Student: Which surface of the target does this antibody Fv cover?
The target, a carrier domain-containing protein from Desulfovibrio: MRYDEISLKVREIVAHLFERDAATLSDDTLLMQDLPCESIDLLEVGVQLGATFHIFVDEERAFLRSLRYQLASAPDAAAFLREHYGHLDEARRQQLAAYYTDADGMALQSPLTLGDIAHWVEQALAATRQDA
The starting design: VH: QVQLQQSDAELVKPGASVKISCKASGYTSTLVSFHWVKQKPEQGLEWIGYILLRNGNTKYNEKFKGKATLTADKSSSTAYMQLNSLTSEDSAVYFCKMSPQNYWGQGTTLTVSS VL: DIVMTQSQKFMSTSLGNRVSVTCKASQNIYNFLAWFQQKPGQSPKTLIYSATTRHSGVPDRFTGSGSGTDFTLTINNVQSEDLAEYFCQQYFDSPLTFGGGTKLEIK

The predicted pose of the binder on its target:
Amino acid sequence: MRYDEISLKVREIVAHLFERDAATLSDDTLLMQDLPCESIDLLEVGVQLGATFHIFVDEERAFLRSLRYQLASAPDAAAFLREHYGHLDEARRQQLAAYYTDADGMALQSPLTLGDIAHWVEQALAATRQDA
Amino acid sequence: QVQLQQSDAELVKPGASVKISCKASGYTSTLVSFHWVKQKPEQGLEWIGYILLRNGNTKYNEKFKGKATLTADKSSSTAYMQLNSLTSEDSAVYFCKMSPQNYWGQGTTLTVSS
Amino acid sequence: DIVMTQSQKFMSTSLGNRVSVTCKASQNIYNFLAWFQQKPGQSPKTLIYSATTRHSGVPDRFTGSGSGTDFTLTINNVQSEDLAEYFCQQYFDSPLTFGGGTKLEIK
């Protein structure tokens, strides 16, 4: 499945769940701020992703859950992100590291985007194909 | 350089309301929040809450629910805090602080006097 | 609410000395701690975030240490411009809370 098809399906799932027009969503849409999504809503997003793509959804990595804690506990944020968040490109990993470790401490909102989810799904589908 | 410019000092009577502004310039982040902090010499610093500039989402310290109302205008990069039903206990310096990048406004002194 | 305790309200020192300001959290806050400096008549300035990371432009004589519940701001080679009040703040969980402050005085 091509990335643009994956991204479209992710936007359609989220548009349906949050009663939005999919045309107003993009890879840059912030789930927790723009919809807005709450933590419990991510459970339903996970269920729909699993059903749509026929995959097991690792919500910790797909939704950046607990990333704030993980980076606070990591001696090297960049290395941690490369090891555990390899579905994200280097620019995005640097942005997340800066958001949680180099910025001040009052930024309490998750920076999760639809693009982050779509890239995770792309990696998960590629891994399933290799096993076959 | 990030700069936060707050509105001028206010002298008001008990029972009134005021609206304090905080205008940001020079920031580069797309996910900006404004935090508000109350400072009284004898009581130290208290966090009031924050507002996210992008969509107006707020979070309040329970102590200030009903006292403070946070709003923002994305087009002017300005956050506002309205304080209602003022008493002498509300006399303080109020700071805004931007997050991320961690810059403070100059403070707005509120004096509530009969 | 997470209580931040700065047990010393006042500290006195001489120029060139080393001083340590302590801060204790009522629960584990990992490294989600900031230190602020407030000079008389001014707004606070951020010195340290993430418990140990100096904010841009902060002299290296300011160092932060600790994690979990016990944190320290150390000022080496105290200068006259370091006359200020120093606050810790946790940003692990809402409501964000501050320590009571420590005023540094020069004899």

Tutor: It covers target L30 to D34, the helical residues R68, Y69 and A72, and the stretch from Y99 to Q109, numbering each chain sequentially rather than by an antibody scheme. All structures and effects here are computed and may not reflect real binding.

Student: Does the mutant with heavy-chain R54Y and light-chain Y91H gain binding?

Tutor: No, it is predicted to lose binding. Heavy-chain R54 touches target L30 and forms a salt bridge with D34, which tyrosine cannot reproduce. Light-chain Y91 lies against target G105. The mutant has no reliable pose, so blame cannot be divided.

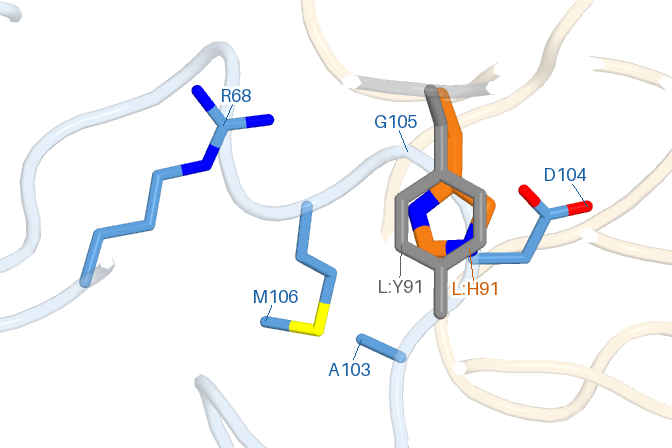
Light-chain Y91H near target R68, D104 and G105, with the old side chain gray, the new orange and the target blue. Throughout, dashed lines are the polar contacts of just the one model drawn; the text counts only contacts that most of the models share.

Student: Should heavy-chain K97L and P100R with light-chain Y91L be avoided?

Tutor: Yes, predicted binding drops, and the pose becomes uncertain. Leucine cannot keep heavy-chain K97's salt bridge to target D104, a plausible cost, though the other mutations may matter too.

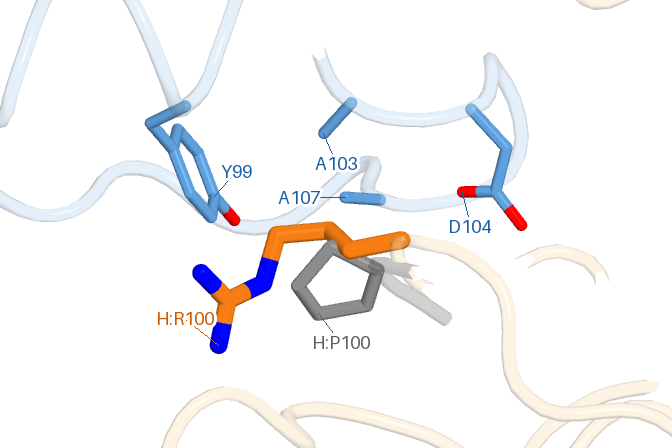
Heavy-chain P100R overlaid on the parent's pose, near target A103 and D104.

Student: What is the effect of heavy-chain S99F with light-chain Y49D?

Tutor: Negative, as modelled, with no dependable pose. The serine hydrogen-bonds to target D104, which phenylalanine's side chain cannot do. The tyrosine rests against target T101 and D102, where aspartate might meet repulsion.

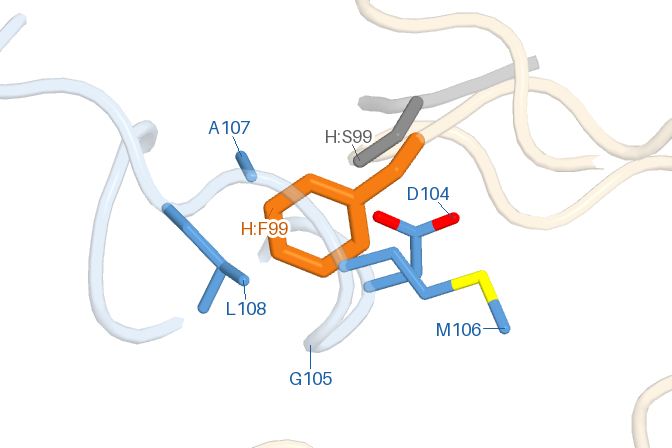
Heavy-chain S99F overlaid on the parent's pose, near target D104 and M106.

Student: Are heavy-chain Q101Y and N102Y with light-chain Y91L deleterious?

Tutor: Yes, they are expected to be. Heavy-chain Q101 has no lasting target contact, while N102 touches target D104. Two new rings might crowd this loop, but the mutant's placement is too uncertain to tell.

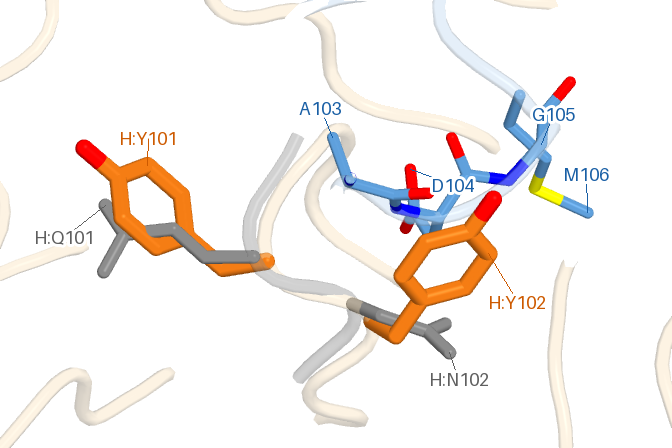
Heavy-chain Q101Y and N102Y overlaid on the parent's pose, near target A103 and D104.

Student: With heavy-chain L31P and light-chain N31Q and F92A, is binding less or more avid?

Tutor: Less avid, by prediction. The original residues touch target Y99, A72 and Y69, respectively. Proline restricts the backbone and alanine removes a ring; either might explain why no convincing pose emerges.

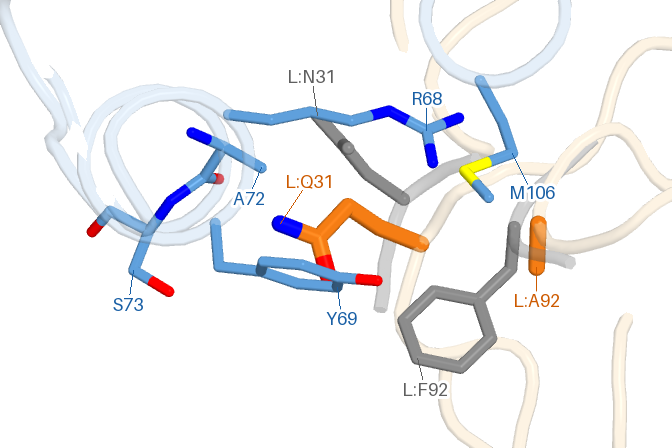
Light-chain F92A and N31Q near target R68, Y69 and A72.

Student: Is light-chain S94L better, worse or the same?

Tutor: Better in the model, so it becomes the parent. Serine makes no stable contact, whereas leucine reaches target L108. That hydrophobic pairing apparently outweighs losses elsewhere: heavy-chain Y50 leaves target L108, light-chain Y30 leaves target Y69, and light-chain S50 loses its hydrogen bond to target T101's backbone.

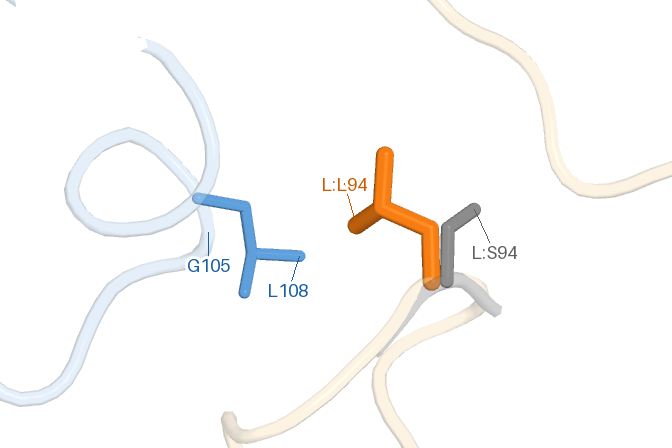
Light-chain S94L near target G105 and L108, with the old binder overlaid on the new pose.

Student: Do heavy-chain N102S and light-chain Y91K gain binding?

Tutor: No, predicted binding is about the same, and the parent stays. The serine adds a hydrogen bond to target D104 and the lysine a salt bridge, but heavy-chain S99 loses its bond to that aspartate. The partners may simply be trading places.

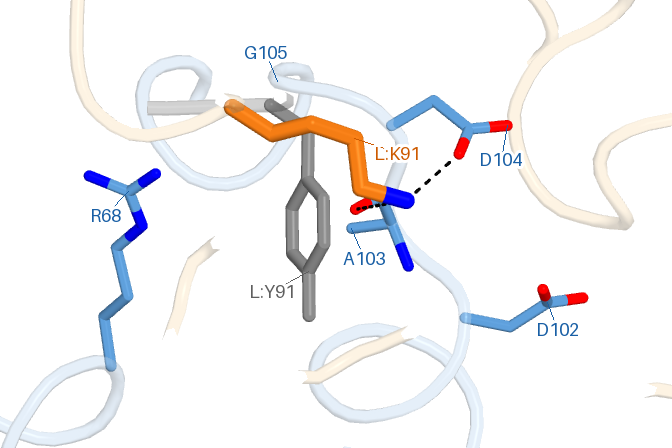
Light-chain Y91K near target R68 and D104.

Student: Should heavy-chain N102K be avoided?

Tutor: Yes, predicted binding falls sharply. Asparagine only grazes target D102, A103 and D104, and with lysine the pose is unresolved. A positive charge looks attractive beside two aspartates, but the side chain may be too long here.

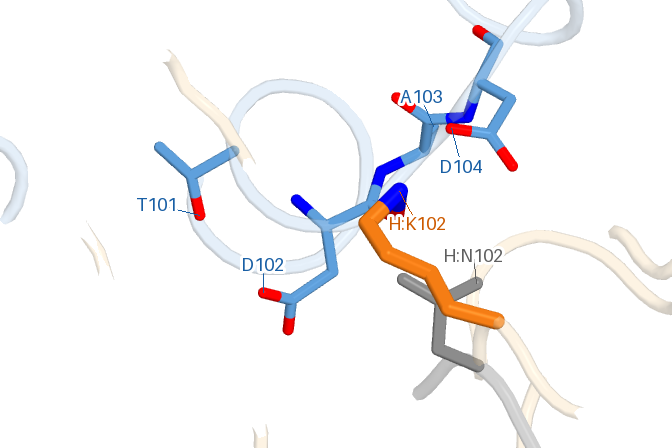
Heavy-chain N102K near target D102, A103 and D104.

Student: What is the effect of heavy-chain R54P and N102G with light-chain F92Y?

Tutor: Negative, the model says. The tyrosine gains contact with target Y69, and the glycine just brushes target D104. Proline gives up arginine's contacts with target L30 and D34, plausibly the main cost.

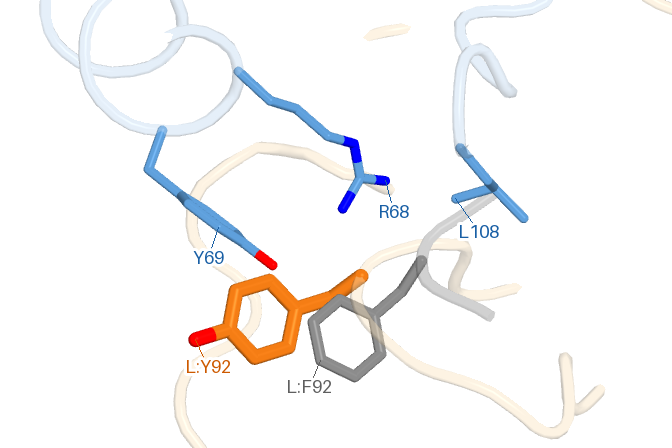
Light-chain F92Y near target R68 and Y69.

Student: Are heavy-chain S33L and N102S with light-chain F92R deleterious?

Tutor: No, they bring a large predicted gain and form the new parent. Leucine reaches target M106 and Q109, where serine had no regular contact. Heavy-chain S102 hydrogen-bonds to target D104, and light-chain R92 keeps the backbone bond to target R68. Heavy-chain L31 leaves target Y99 and joins heavy-chain P100 against target M106, while light-chain Y30 regains target Y69. Enclosing the hydrophobic methionine may drive the gain, but no mutation is isolated.

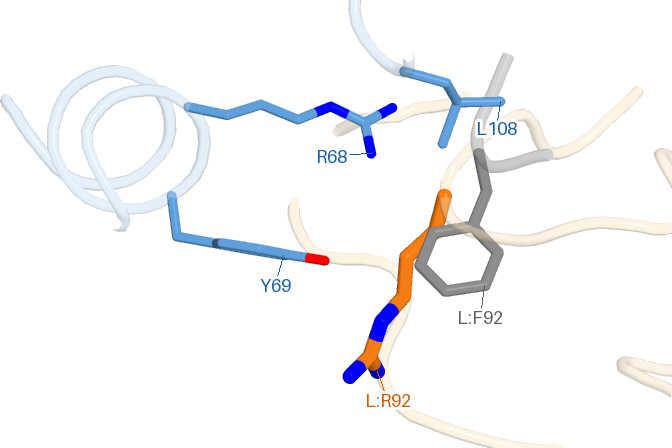
Light-chain F92R near target R68 and Y69.

Student: Do light-chain Y49I and Y91M make binding less or more avid?

Tutor: More avid, as computed, and both are carried forward. Isoleucine trades tyrosine's contacts with target T101 and D102, including a hydrogen bond, for nonpolar contact with A103. Methionine retains the contacts with target R68, D104 and G105. Heavy-chain H35 gains a hydrogen bond to target D104's backbone, so the pair may let that loop settle better.

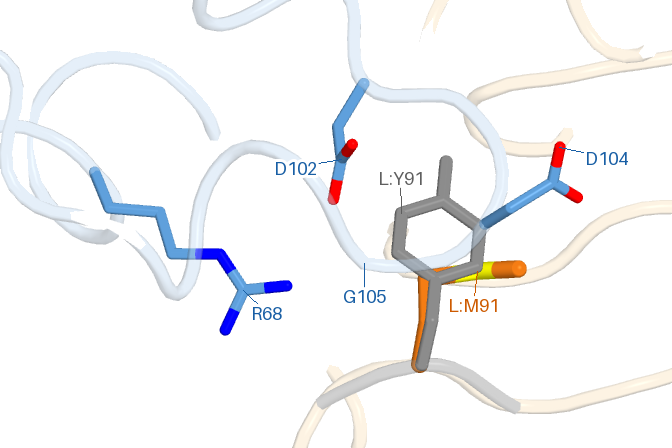
Light-chain Y91M near target R68, D104 and G105.

Student: Are heavy-chain H35D and N55Y with light-chain T53N better, worse or the same?

Tutor: Much worse by prediction, with no trustworthy pose. Heavy-chain H35 and N55 hydrogen-bond to the target backbone at D104 and Q33. Both bonds are at risk, and the new aspartate could repel target D104. Light-chain T53 has no consistent contact to lose.

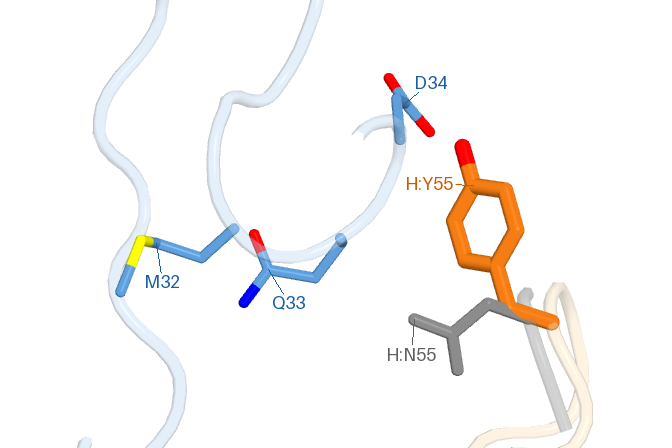
Heavy-chain N55Y overlaid on the parent's pose, near target Q33 and D34.

Student: Do heavy-chain R54P and S99W with light-chain I49Y gain binding?

Tutor: No, the expected loss is large, and the pose is unsettled. Proline again removes the charge facing target D34, tryptophan may crowd target D104 and M106, and tyrosine replaces the isoleucine touching target A103.

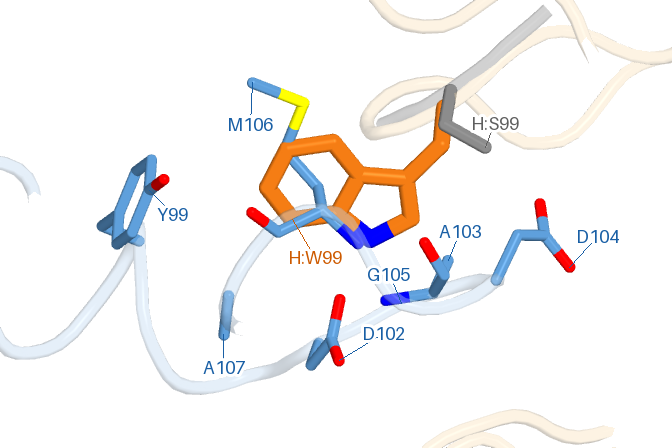
Heavy-chain S99W overlaid on the parent's pose, near target D104 and M106.

Student: Should heavy-chain L31Y and S102D with light-chain N31Y be avoided?

Tutor: Yes, modelled binding drops steeply, leaving no clear pose. Aspartate puts a negative charge where serine bonds to target D104, suggesting repulsion. The tyrosines also add bulk where leucine meets target L30 and M106 and asparagine meets target A72.

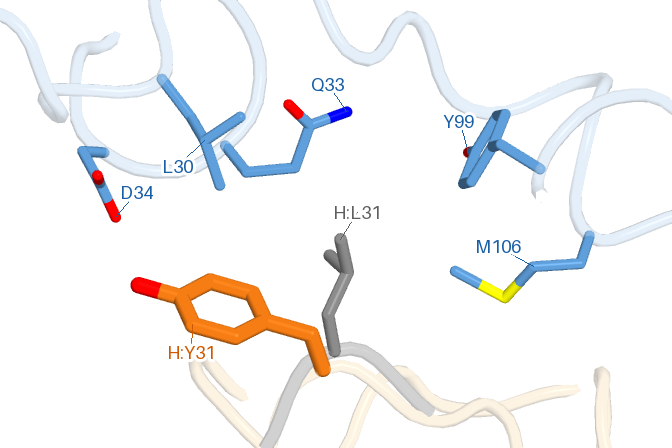
Heavy-chain L31Y overlaid on the parent's pose, near target L30 and M106.

Student: What is the effect of heavy-chain L33R and Y50K with light-chain F32S?

Tutor: Strongly negative in the prediction, and the placement is doubtful. Arginine brings charge beside hydrophobic target M106, lysine replaces a hydrogen-bond partner of target Q109, and serine removes the ring spanning target R68, Y69 and A72. Any could contribute.

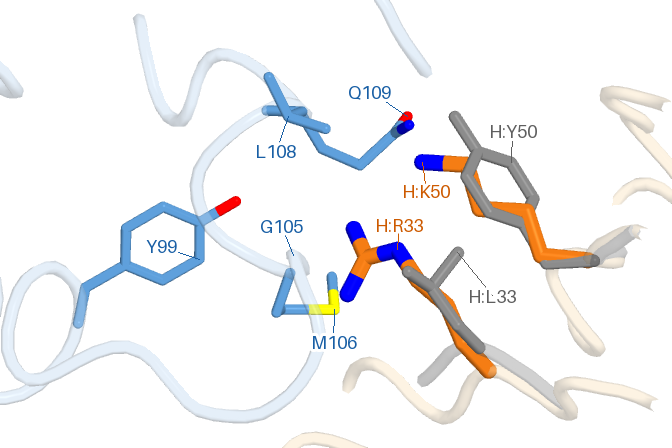
Heavy-chain L33R and Y50K overlaid on the parent's pose, near target M106 and Q109.

Student: Is heavy-chain P100L deleterious?

Tutor: Yes, severely so in the model. Proline sits against target M106, while leucine loses that contact and only skims target D102. Both are nonpolar, so proline's shape or its restraint on the loop probably matters.

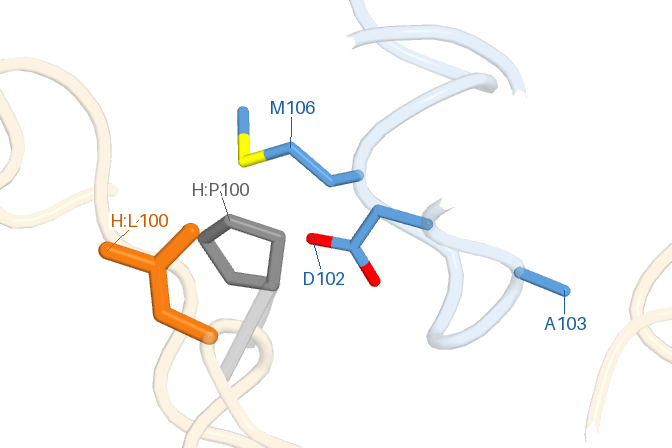
Heavy-chain P100L near target D102, A103 and M106.

Student: With heavy-chain L31Y and S99I and light-chain R92H, is binding less or more avid?

Tutor: Far less avid, by prediction. Yet tyrosine adds contact with target Q33 and hydrogen bonds to target Y99 and the S110 backbone. Isoleucine presses against target D104 and M106, and histidine reaches target Y69. Heavy-chain H35 loses its bond to target D104's backbone, but the contacts do not fully explain so large a drop.

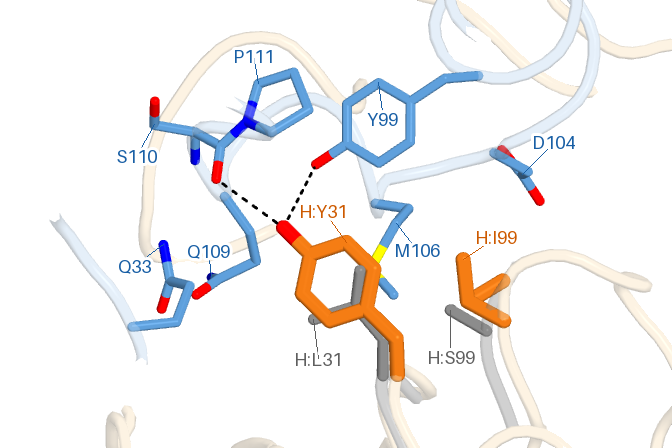
Heavy-chain L31Y and S99I near target Q33, Y99, D104 and M106.

Student: Which design comes out best, and what does this target want?

Tutor: The best carries heavy-chain S33L and N102S with light-chain Y49I, Y91M, F92R and S94L. It is predicted to bind far better than the start, with a confidently modelled interface.
Its sequence: VH: QVQLQQSDAELVKPGASVKISCKASGYTSTLVLFHWVKQKPEQGLEWIGYILLRNGNTKYNEKFKGKATLTADKSSSTAYMQLNSLTSEDSAVYFCKMSPQSYWGQGTTLTVSS VL: DIVMTQSQKFMSTSLGNRVSVTCKASQNIYNFLAWFQQKPGQSPKTLIISATTRHSGVPDRFTGSGSGTDFTLTINNVQSEDLAEYFCQQMRDLPLTFGGGTKLEIK

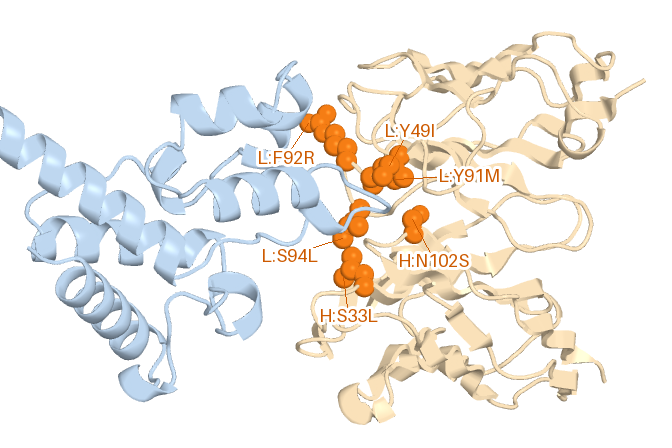
The final complex, with the target pale blue, the binder pale orange and mutated side chains as orange spheres.

Tutor: The predictions favor nonpolar side chains around target M106, from heavy-chain L31, L33 and P100, and against target L108, from light-chain L94. Target D104 takes a positive charge from heavy-chain K97 and hydrogen bonds from heavy-chain S102 and H35, while target D34 pairs with heavy-chain R54. Light-chain F32 covers the target helix, light-chain I49 meets target A103, and the backbones of light-chain M91 and R92 bond to target R68.

They disfavor lysine at heavy-chain 102 and leucine at heavy-chain 100. Less certainly, since these mutations come in combinations, they disfavor removing the salt bridges, adding acidic residues near the target's aspartates, and placing bulky side chains at heavy-chain 99.